# Designing a minibinder against bacterial thioredoxin

The target is bacterial thioredoxin, a small protein that reduces disulfide bonds in other proteins.

Target sequence: MSDKIANLTNDTFKSTISSATPTLVDFWAPWCGPCKAIAPILEELATELDGKVKITKVNVDDNDAISAEYGIRAIPTMLLFKGGQLVEQFVGMQPKASLKEKLLAKI

The site consists mostly of target loops, carrying Trp31, Cys32, Val60, Asp61, Ile72 through Pro76, Gly92 and Met93. Pro34, Asp64 and Ser67 contribute from helices. The binder has 71 residues and meets this surface with its first helix.

Starting binder: SEESARRAVEIGNLASQLSFRVRARLKREGRDRPEQIAAVLRRPFREPAELLGRGLQRETIAALRRAIASV

Folding the sequences together gives this model.
């Protein structure tokens, strides 16, 4: 796991998404093939967007309260927060260029 | 082909969605031990897995969507 991508838990989620830095949260699980396929894309984006978007992850097997609160019905699902407010949702596998373009448009 | 590749991605996403929905239901029911999950997942995946093994991507997608709707 990259030291640029924080693993969020029930205890750290709220404070993290309330940051002034826009925060992308990737909801994933170890059994999810598409989640594993997107992980290297997120590592690249964490480096490329350092200081602009904080990229984080929530393991839904260990943190189901967060998934329930935000109505997660499929993984991977990524939620973009600005100042604690949900501003964008990405469901399913995302091409890197498309994801990067949409993130930059919202920050 | 690009169409075949797009269908493969969609199949992966739908398979993940089906697994997520079944696992979430089992967790709510207190039936989330690994062996219980594996046993319960076999039935909804039976038809999609057979169709996929035959190379029938469009039929696999349809079967996965029906299975998801039945959860």
């Amino acid at each position: 796991m990259s030291d640029k991508i924080a693993n969020l838990t029930n205890d750290t989620f709220k404070s993290t998404i309330s940051s002034a830095t826009p925060t992308l949260v990737d909801f994933w699980a170890p059994w999810c093939g598409p989640c594993k396929a997107i992980a290297p894309i997120l590592e690249e984006l964490a480096t490329e967007l350092d200081g602009k978007v904080k990229i984080t992850k929530v393991n839904v097997d260990d943190n189901d309260a967060i998934s329930a609160e935000y109505g997660i019905r499929a993984i991977p699902t990524m939620l973009l927060f600005k100042g604690g407010q949900l501003v964008e949702q990405f469901v399913g596998m995302q091409p890197k260029a498309s994801l990067k373009e949409k993130l930059l448009a919202k920050i | 082909s690009e169409e075949s590749a797009r269908r493969a991605v969609e199949i992966g996403n739908l398979a993940s969605q089906l697994s997520f929905r079944v696992r979430a239901r089992l967790k709510r029911e207190g039936r989330d031990r690994p062996e219980q999950i594996a046993a319960v997942l076999r039935r909804p995946f039976r038809e999609p897995a057979e169709l996929l093994g035959r190379g029938l991507q469009r039929e696999t997608i349809a079967a996965l969507r029906r299975a998801i709707a039945s959860v």

Each step alters the best binder so far, called the incumbent. All structures and outcomes are computed rather than measured, and may be mistaken.

## Step 1: Val9 to Lys and Arg23 to Lys

The binder's Val9 rests against target Met93, and its Arg23 against target Trp31. Predicted binding of the double substitution versus the incumbent: much weaker.

The variant has no reliable placement on the target. Lysine puts a charge at a nonpolar contact at position 9 and lacks arginine's flat guanidinium group at 23; either could be costly. The starting design remains the incumbent.

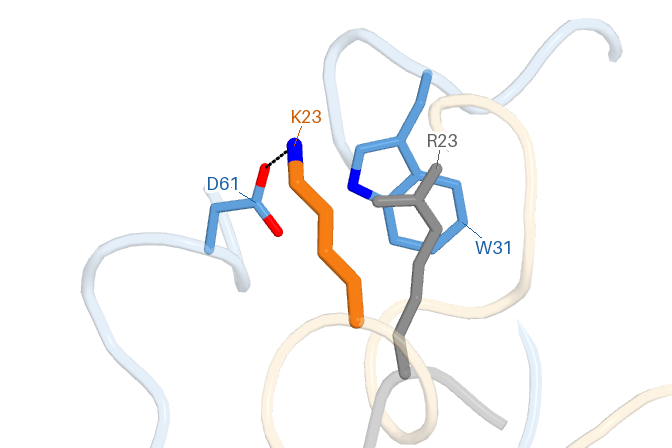
Arg23 to Lys near target Trp31 and Asp61, with the old side chain gray, the new one orange and target residues blue. Here and below, any dashes link polar atoms that lie close in one sampled model; the text follows the consensus of the predictions, so the two can differ.

## Step 2: Gln17 to Asp and Phe20 to Glu

Binder Gln17 touches target Ala74, while Phe20 nestles among the target's Trp31, Val60, Ile72, Arg73, Ala74 and Ile75. If both acids are introduced, binding is predicted to weaken sharply.

No trustworthy complex emerges, and the pair is dropped. A carboxylate is probably a poor replacement for a ring in such nonpolar surroundings, although Asp17 may share the blame.

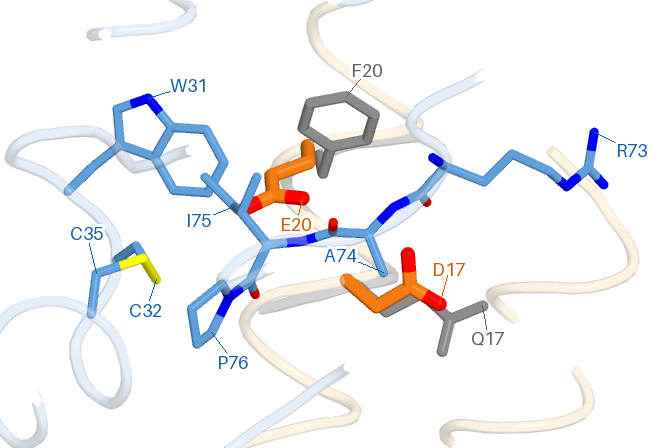
Phe20 to Glu and Gln17 to Asp, laid onto the earlier pose, near target Trp31, Arg73, Ala74 and Ile75.

## Step 3: Asn13 to Phe and Ser19 to Leu

Binder Asn13 lies against target Gly92 and hydrogen-bonds to the backbone of target Met93. Binder Ser19 touches target Trp31. If you make both substitutions, predicted binding goes far down.

The binder's position becomes uncertain. Phenylalanine's side chain cannot form that hydrogen bond, and either larger residue might crowd the interface. Neither is kept.

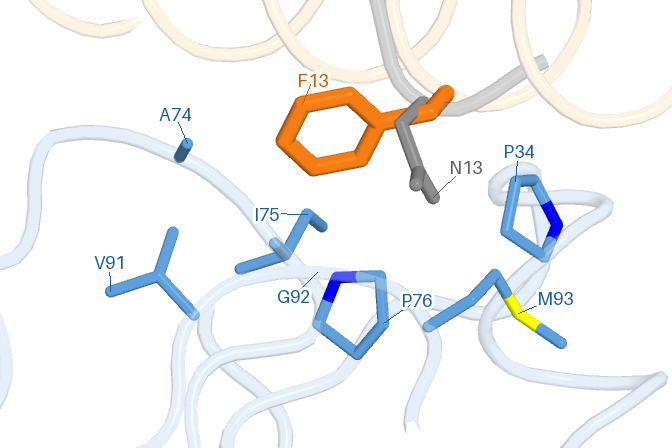
Asn13 to Phe near target Pro34, Gly92 and Met93.

## Step 4: Ser19 to Thr and Phe20 to Met

Consider these neighboring substitutions, where binder Ser19 touches target Trp31 and Phe20 spans Trp31, Val60 and the target's Ile72 to Ile75 loop. Relative to the incumbent, predicted affinity is greatly lowered.

Thr19 still reaches Trp31, but Met20 retains only Ile72 and Arg73. The binder shifts, separating its Ser16 from target Pro34 and breaking the hydrogen bond from its Lys27 to the target's Asp61 backbone. A flexible chain seems to fill the pocket less well than a ring, though threonine's effect is not isolated. The incumbent stands.

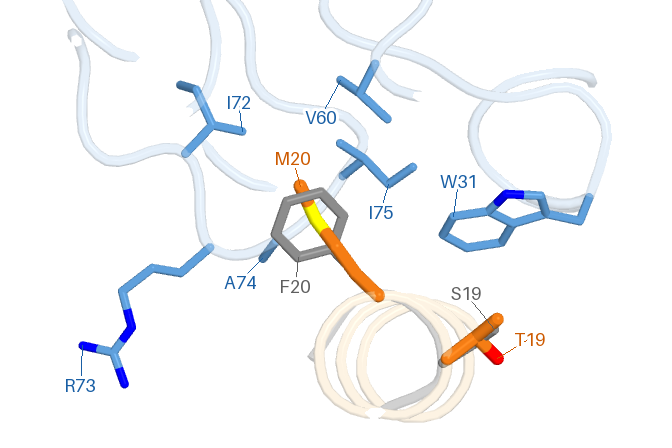
Phe20 to Met and Ser19 to Thr near target Trp31, Val60 and Ile72 through Ile75.

## Step 5: Glu2 to Pro and Ala24 to Val

Neither Glu2 nor Ala24, both in the binder's first helix, makes lasting contact with the target. Taken together, the substitutions appear to favor binding in the prediction.

The new residues make no lasting contact either, so the interface does not explain the gain. Proline is often well suited to the start of a helix, but either substitution could be responsible. Both enter the new incumbent.

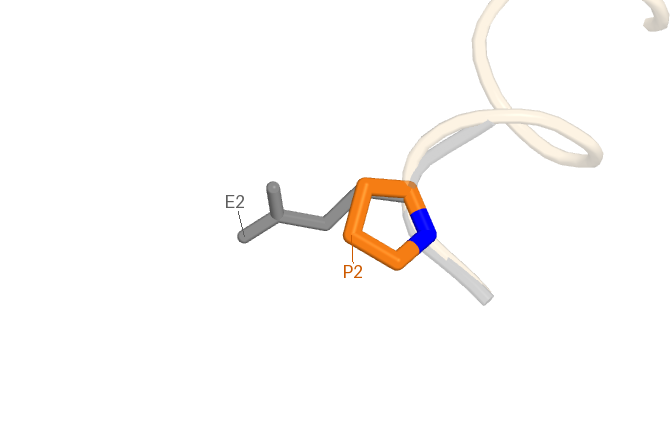
Glu2 to Pro, with no target residue close enough to be drawn.

## Step 6: Ser16 to Val and Gln17 to Asn

Binder Ser16 touches target Pro34 and hydrogen-bonds to the target's Ile75 backbone; Gln17 touches target Ala74. Modelled binding of this pair versus the incumbent: far weaker.

Val16 contacts the target's Cys32, Pro34 and Ile75, while Asn17 keeps Ala74 and bonds to the Ile75 backbone. However, binder Val9 loses target Met93, and Asn13 loses its hydrogen bond to that residue. The branched valine may wedge the helix away, trading established contacts for local ones. The pair is discarded.

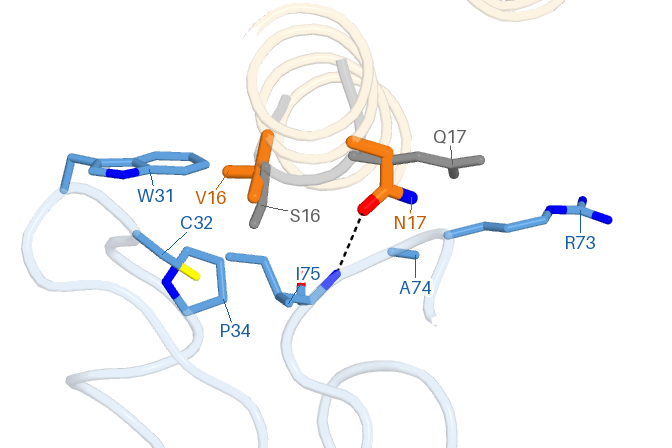
Ser16 to Val and Gln17 to Asn near target Cys32, Pro34, Ala74 and Ile75.

## Step 7: Ser16 to Ala

Binder Ser16 again starts out against target Pro34, bonded to the target's Ile75 backbone. If alanine is introduced here, binding is expected to improve.

Ala16 keeps the Pro34 contact and gives up the hydrogen bond. A methyl group probably suits this tight, largely nonpolar spot, and alanine favors a helix more than serine does. A hydrogen bond need not repay the cost of taking a hydroxyl out of water. Ala16 joins the incumbent.

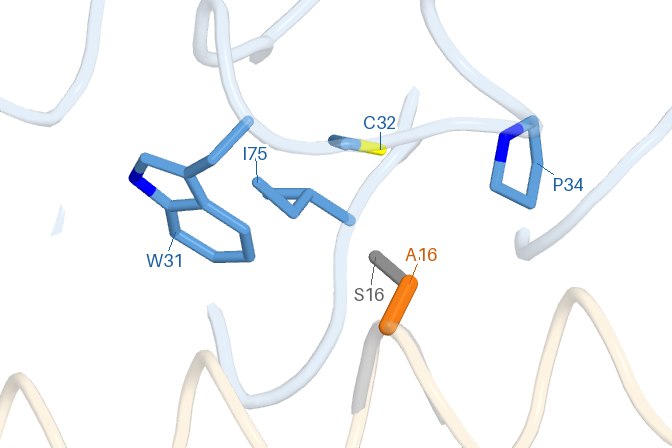
Ser16 to Ala near target Trp31, Cys32, Pro34 and Ile75.

## Step 8: Arg23 to Gln and Lys27 to Arg

Binder Arg23 leans on target Trp31. In the starting complex, binder Lys27 bonds to the target's Asp61 backbone and forms a salt bridge with target Asp64. If you make both substitutions, computed binding drops steeply.

The variant finds no dependable orientation and is set aside. Glutamine removes a cation from beside the tryptophan ring, while arginine preserves the charge at 27 but changes its geometry. Either might matter.

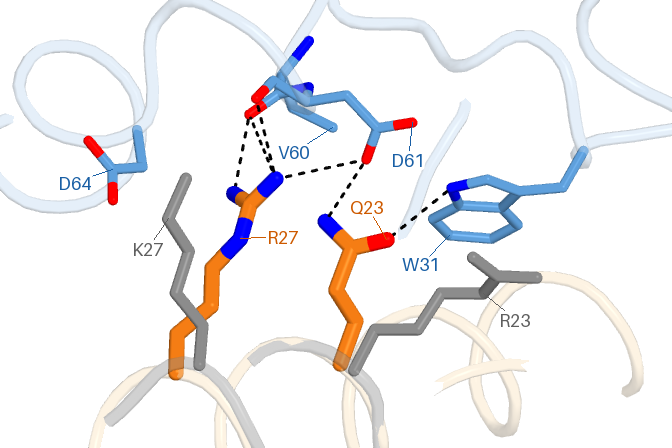
Lys27 to Arg and Arg23 to Gln near target Trp31, Val60, Asp61 and Asp64.

## Step 9: Asn13 to Asp

Consider replacing the amide of binder Asn13, which adjoins target Gly92 and bonds to the target's Met93 backbone, with a carboxylate. Relative to the incumbent, predicted affinity is markedly lowered.

No credible binding arrangement is found, so the contacts offer no explanation. Aspartate has nearly the same shape, and the result shows only that it fares poorly in this particular sequence. The incumbent keeps Asn13.

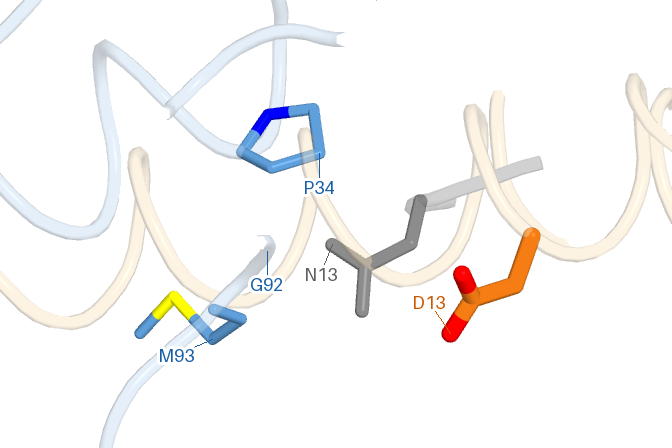
Asn13 to Asp, laid onto the earlier pose, near target Pro34, Gly92 and Met93.

## Step 10: Arg23 to Phe and Lys27 to Tyr

Binder Arg23 meets target Trp31, and Lys27 reaches the target's Asp61 and Asp64. Taken together, the aromatic substitutions appear to disfavor predicted binding strongly.

The complex cannot be modelled with confidence. Removing both positive charges near an acidic patch is a plausible cause, as is exchanging long, flexible chains for rigid rings. Neither substitution is carried forward.

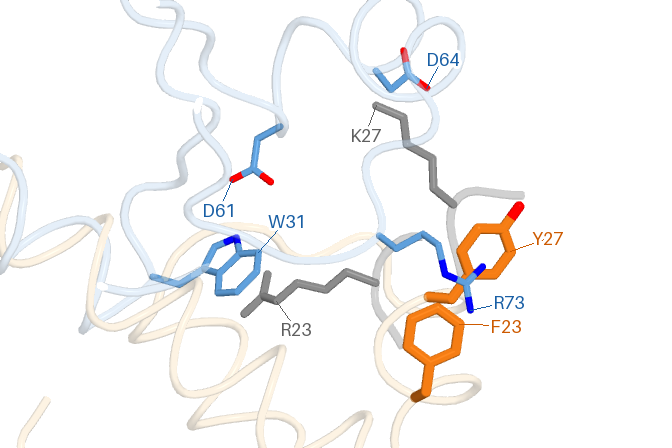
Lys27 to Tyr and Arg23 to Phe, laid onto the earlier pose, near target Trp31, Asp61 and Asp64.

## Step 11: Ala16 to Val and Phe20 to Tyr

Binder Ala16 touches target Pro34, and Phe20 fills the pocket between the target's Trp31, Val60 and Ile72 to Ile75 loop. Predicted binding of the pair versus the incumbent: much weaker.

Tyr20 preserves the ring's contacts and adds a hydrogen bond to the target's Ile72 backbone. Val16 reaches target Cys32, Pro34 and Ile75, but binder Val9 and Asn13 lose their links to target Met93 just as in step 6. The repeated pattern points to the shared valine as the likely cause. The incumbent is unchanged.

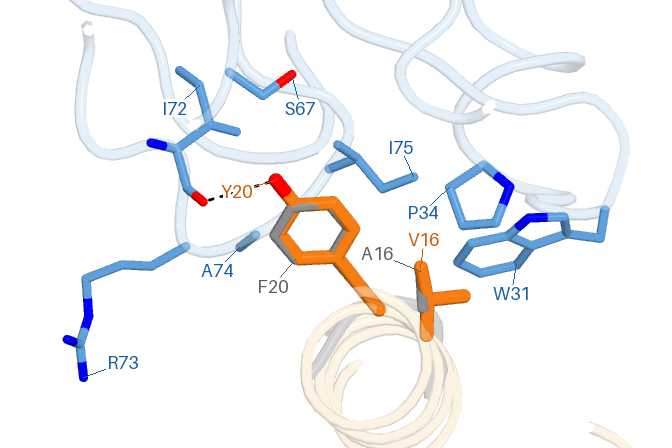
Phe20 to Tyr and Ala16 to Val near target Trp31, Pro34, Ile72 and Ile75.

## Step 12: Arg21 to Trp

Binder Arg21 lies close to target Arg73, placing like charges together. If tryptophan is introduced, binding is predicted to weaken greatly.

The variant lacks a convincing bound position, and Arg21 stays. The contacts do not explain why, though the indole may be too bulky. Removing an apparent repulsion does not guarantee a better interface.

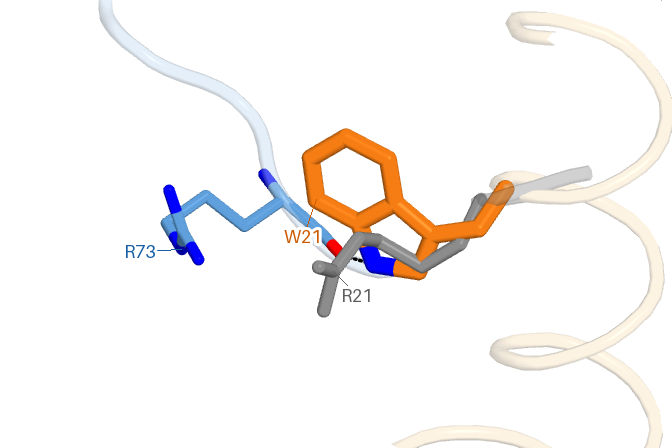
Arg21 to Trp near target Arg73.

## Step 13: Gly12 to Ser and Asn13 to Lys

Binder Gly12 only grazes target Pro34, while Asn13 contacts the target's Gly92 and Met93 backbone. If you make both substitutions, expected binding falls a long way.

The binder's placement is again unresolved. Lysine may be too long to reproduce the short backbone hydrogen bond, and serine adds a side chain where space may be scarce. Both are dropped.

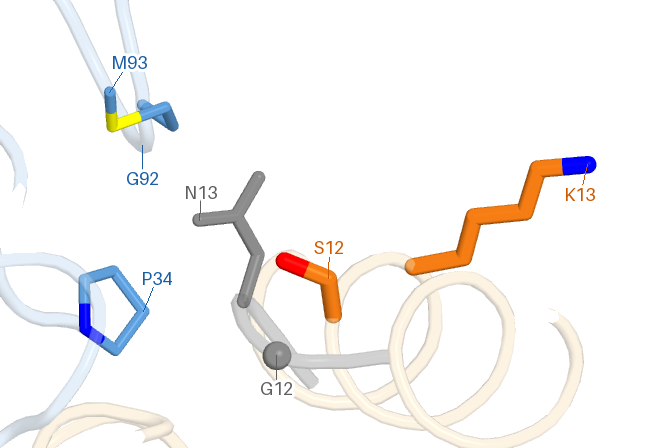
Asn13 to Lys and Gly12 to Ser, laid onto the earlier pose, near target Pro34, Gly92 and Met93.

## Step 14: Asn13 to Asp and Phe20 to Tyr

Consider altering both binder Asn13, at the target's Gly92 and Met93, and binder Phe20, in the pocket beside target Trp31. Relative to the incumbent, predicted affinity is raised.

Asp13 keeps the backbone hydrogen bond and now rests against both Gly92 and Met93. Tyr20 retains the pocket contacts and bonds to the target's Ile72 backbone. Because Asp13 alone fared badly in step 9, tyrosine appears to make the difference, perhaps by anchoring the helix so that aspartate can settle. Tyr20 is not tested alone, so aspartate's contribution remains unknown. Both enter the incumbent.

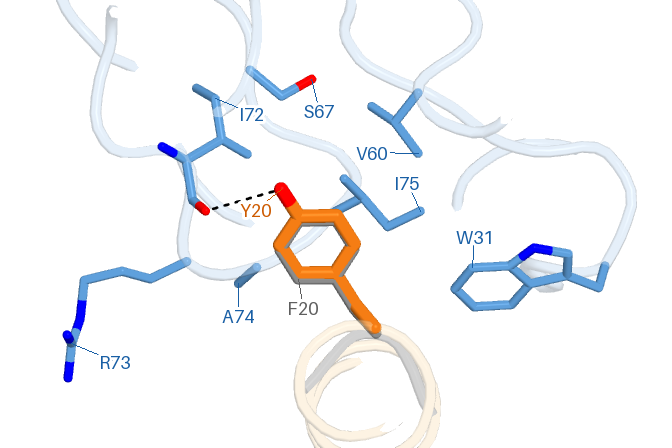
Phe20 to Tyr near target Trp31, Val60, Ser67 and Ile72 through Ile75.

## Step 15: Ser19 to Asp

Binder Ser19 sits against target Trp31. Taken on its own, the substitution appears to disfavor binding heavily in the prediction.

No well-defined complex results, and serine is retained. A carboxylate pressed against the indole probably loses hydration without gaining a charged partner. Leucine and threonine also appeared in unfavorable pairs, consistent with a preference for a small, neutral residue.

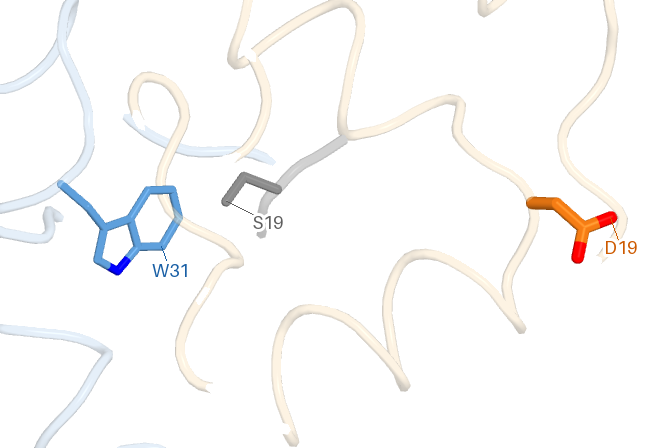
Ser19 to Asp, laid onto the earlier pose, near target Trp31.

## Step 16: Gly12 to Val and Arg23 to Val

Binder Gly12 brushes target Pro34, and Arg23 lies along target Trp31. Computed binding of the double substitution versus the incumbent: far weaker.

Val12 makes fuller contact with Pro34, and binder Arg21 gains a hydrogen bond to the target's Arg73 backbone. Yet Val23 has no persistent target contact, and binder Lys27 no longer rests against target Asp64. The loosening at this end of the helix may outweigh the gains, though either valine could cause it. Neither is kept.

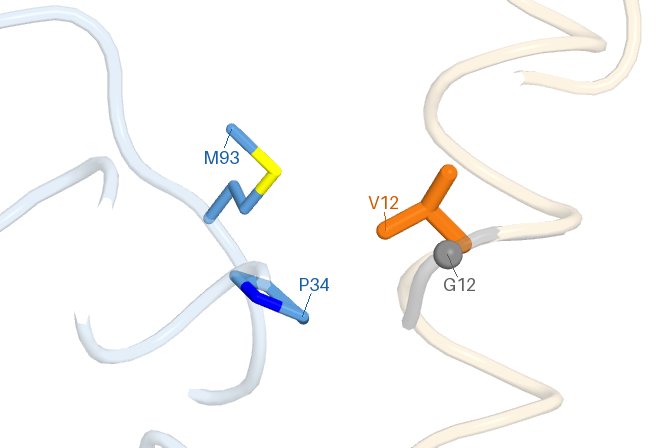
Gly12 to Val near target Pro34 and Met93.

## Step 17: Ala16 to Gly

The methyl group of binder Ala16 touches target Pro34. If glycine is introduced, binding is predicted to weaken severely.

The variant cannot be placed reliably, so Ala16 stays. Glycine removes the methyl contact and makes a helix more flexible. With valine apparently too large and serine less favorable, alanine seems the best fit among the residues tried.

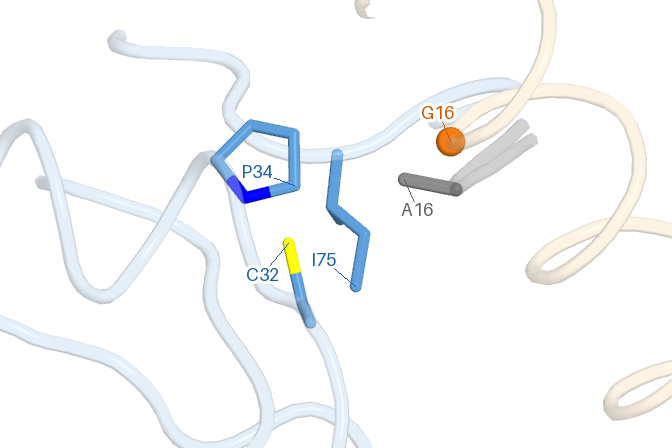
Ala16 to Gly near target Cys32, Pro34 and Ile75.

## The resulting design

The best design is the incumbent from step 14, carrying Pro2, Asp13, Ala16, Tyr20 and Val24. It is predicted to bind far better than the starting design, and its interface is modelled with confidence.

Final binder: SPESARRAVEIGDLAAQLSYRVRVRLKREGRDRPEQIAAVLRRPFREPAELLGRGLQRETIAALRRAIASV

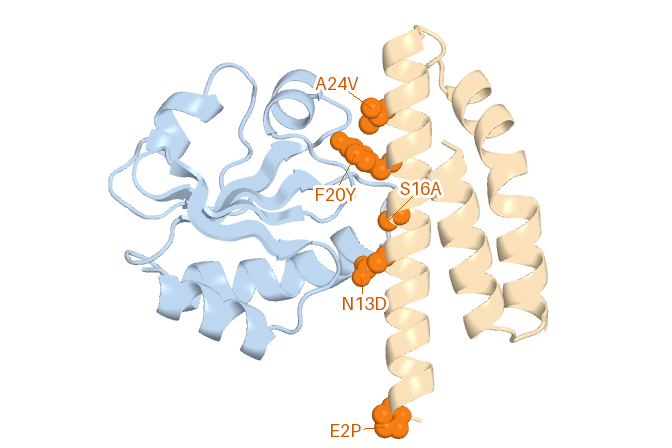
The final complex, with the target pale blue, the binder pale orange and side chains that differ from the start as orange spheres.

## What this target wants

The predictions favor a helix anchored by an aromatic ring at binder position 20, among the target's Trp31, Val60 and Ile72 to Ile75 loop. Tyrosine also reaches the Ile72 backbone. Binder position 16 favors alanine against target Pro34, and position 13 a short polar residue bonded to the target's Met93 backbone: asparagine, or aspartate when accompanied by Tyr20.

Around this core, the favored binder keeps Val9 at target Met93, Gln17 at Ala74, Ser19 and Arg23 at Trp31, Arg21 at Arg73, and Lys27 at Asp61 and Asp64. Evidence for most of these, and for Gly12, comes from paired substitutions and is less specific.

The predictions argue against glycine or valine at 16, aspartate at 19, tryptophan at 21 and, more tentatively, nonaromatic residues at 20 or large ones at 13. They also discourage gaining contacts in one place at the expense of those toward either end of the helix.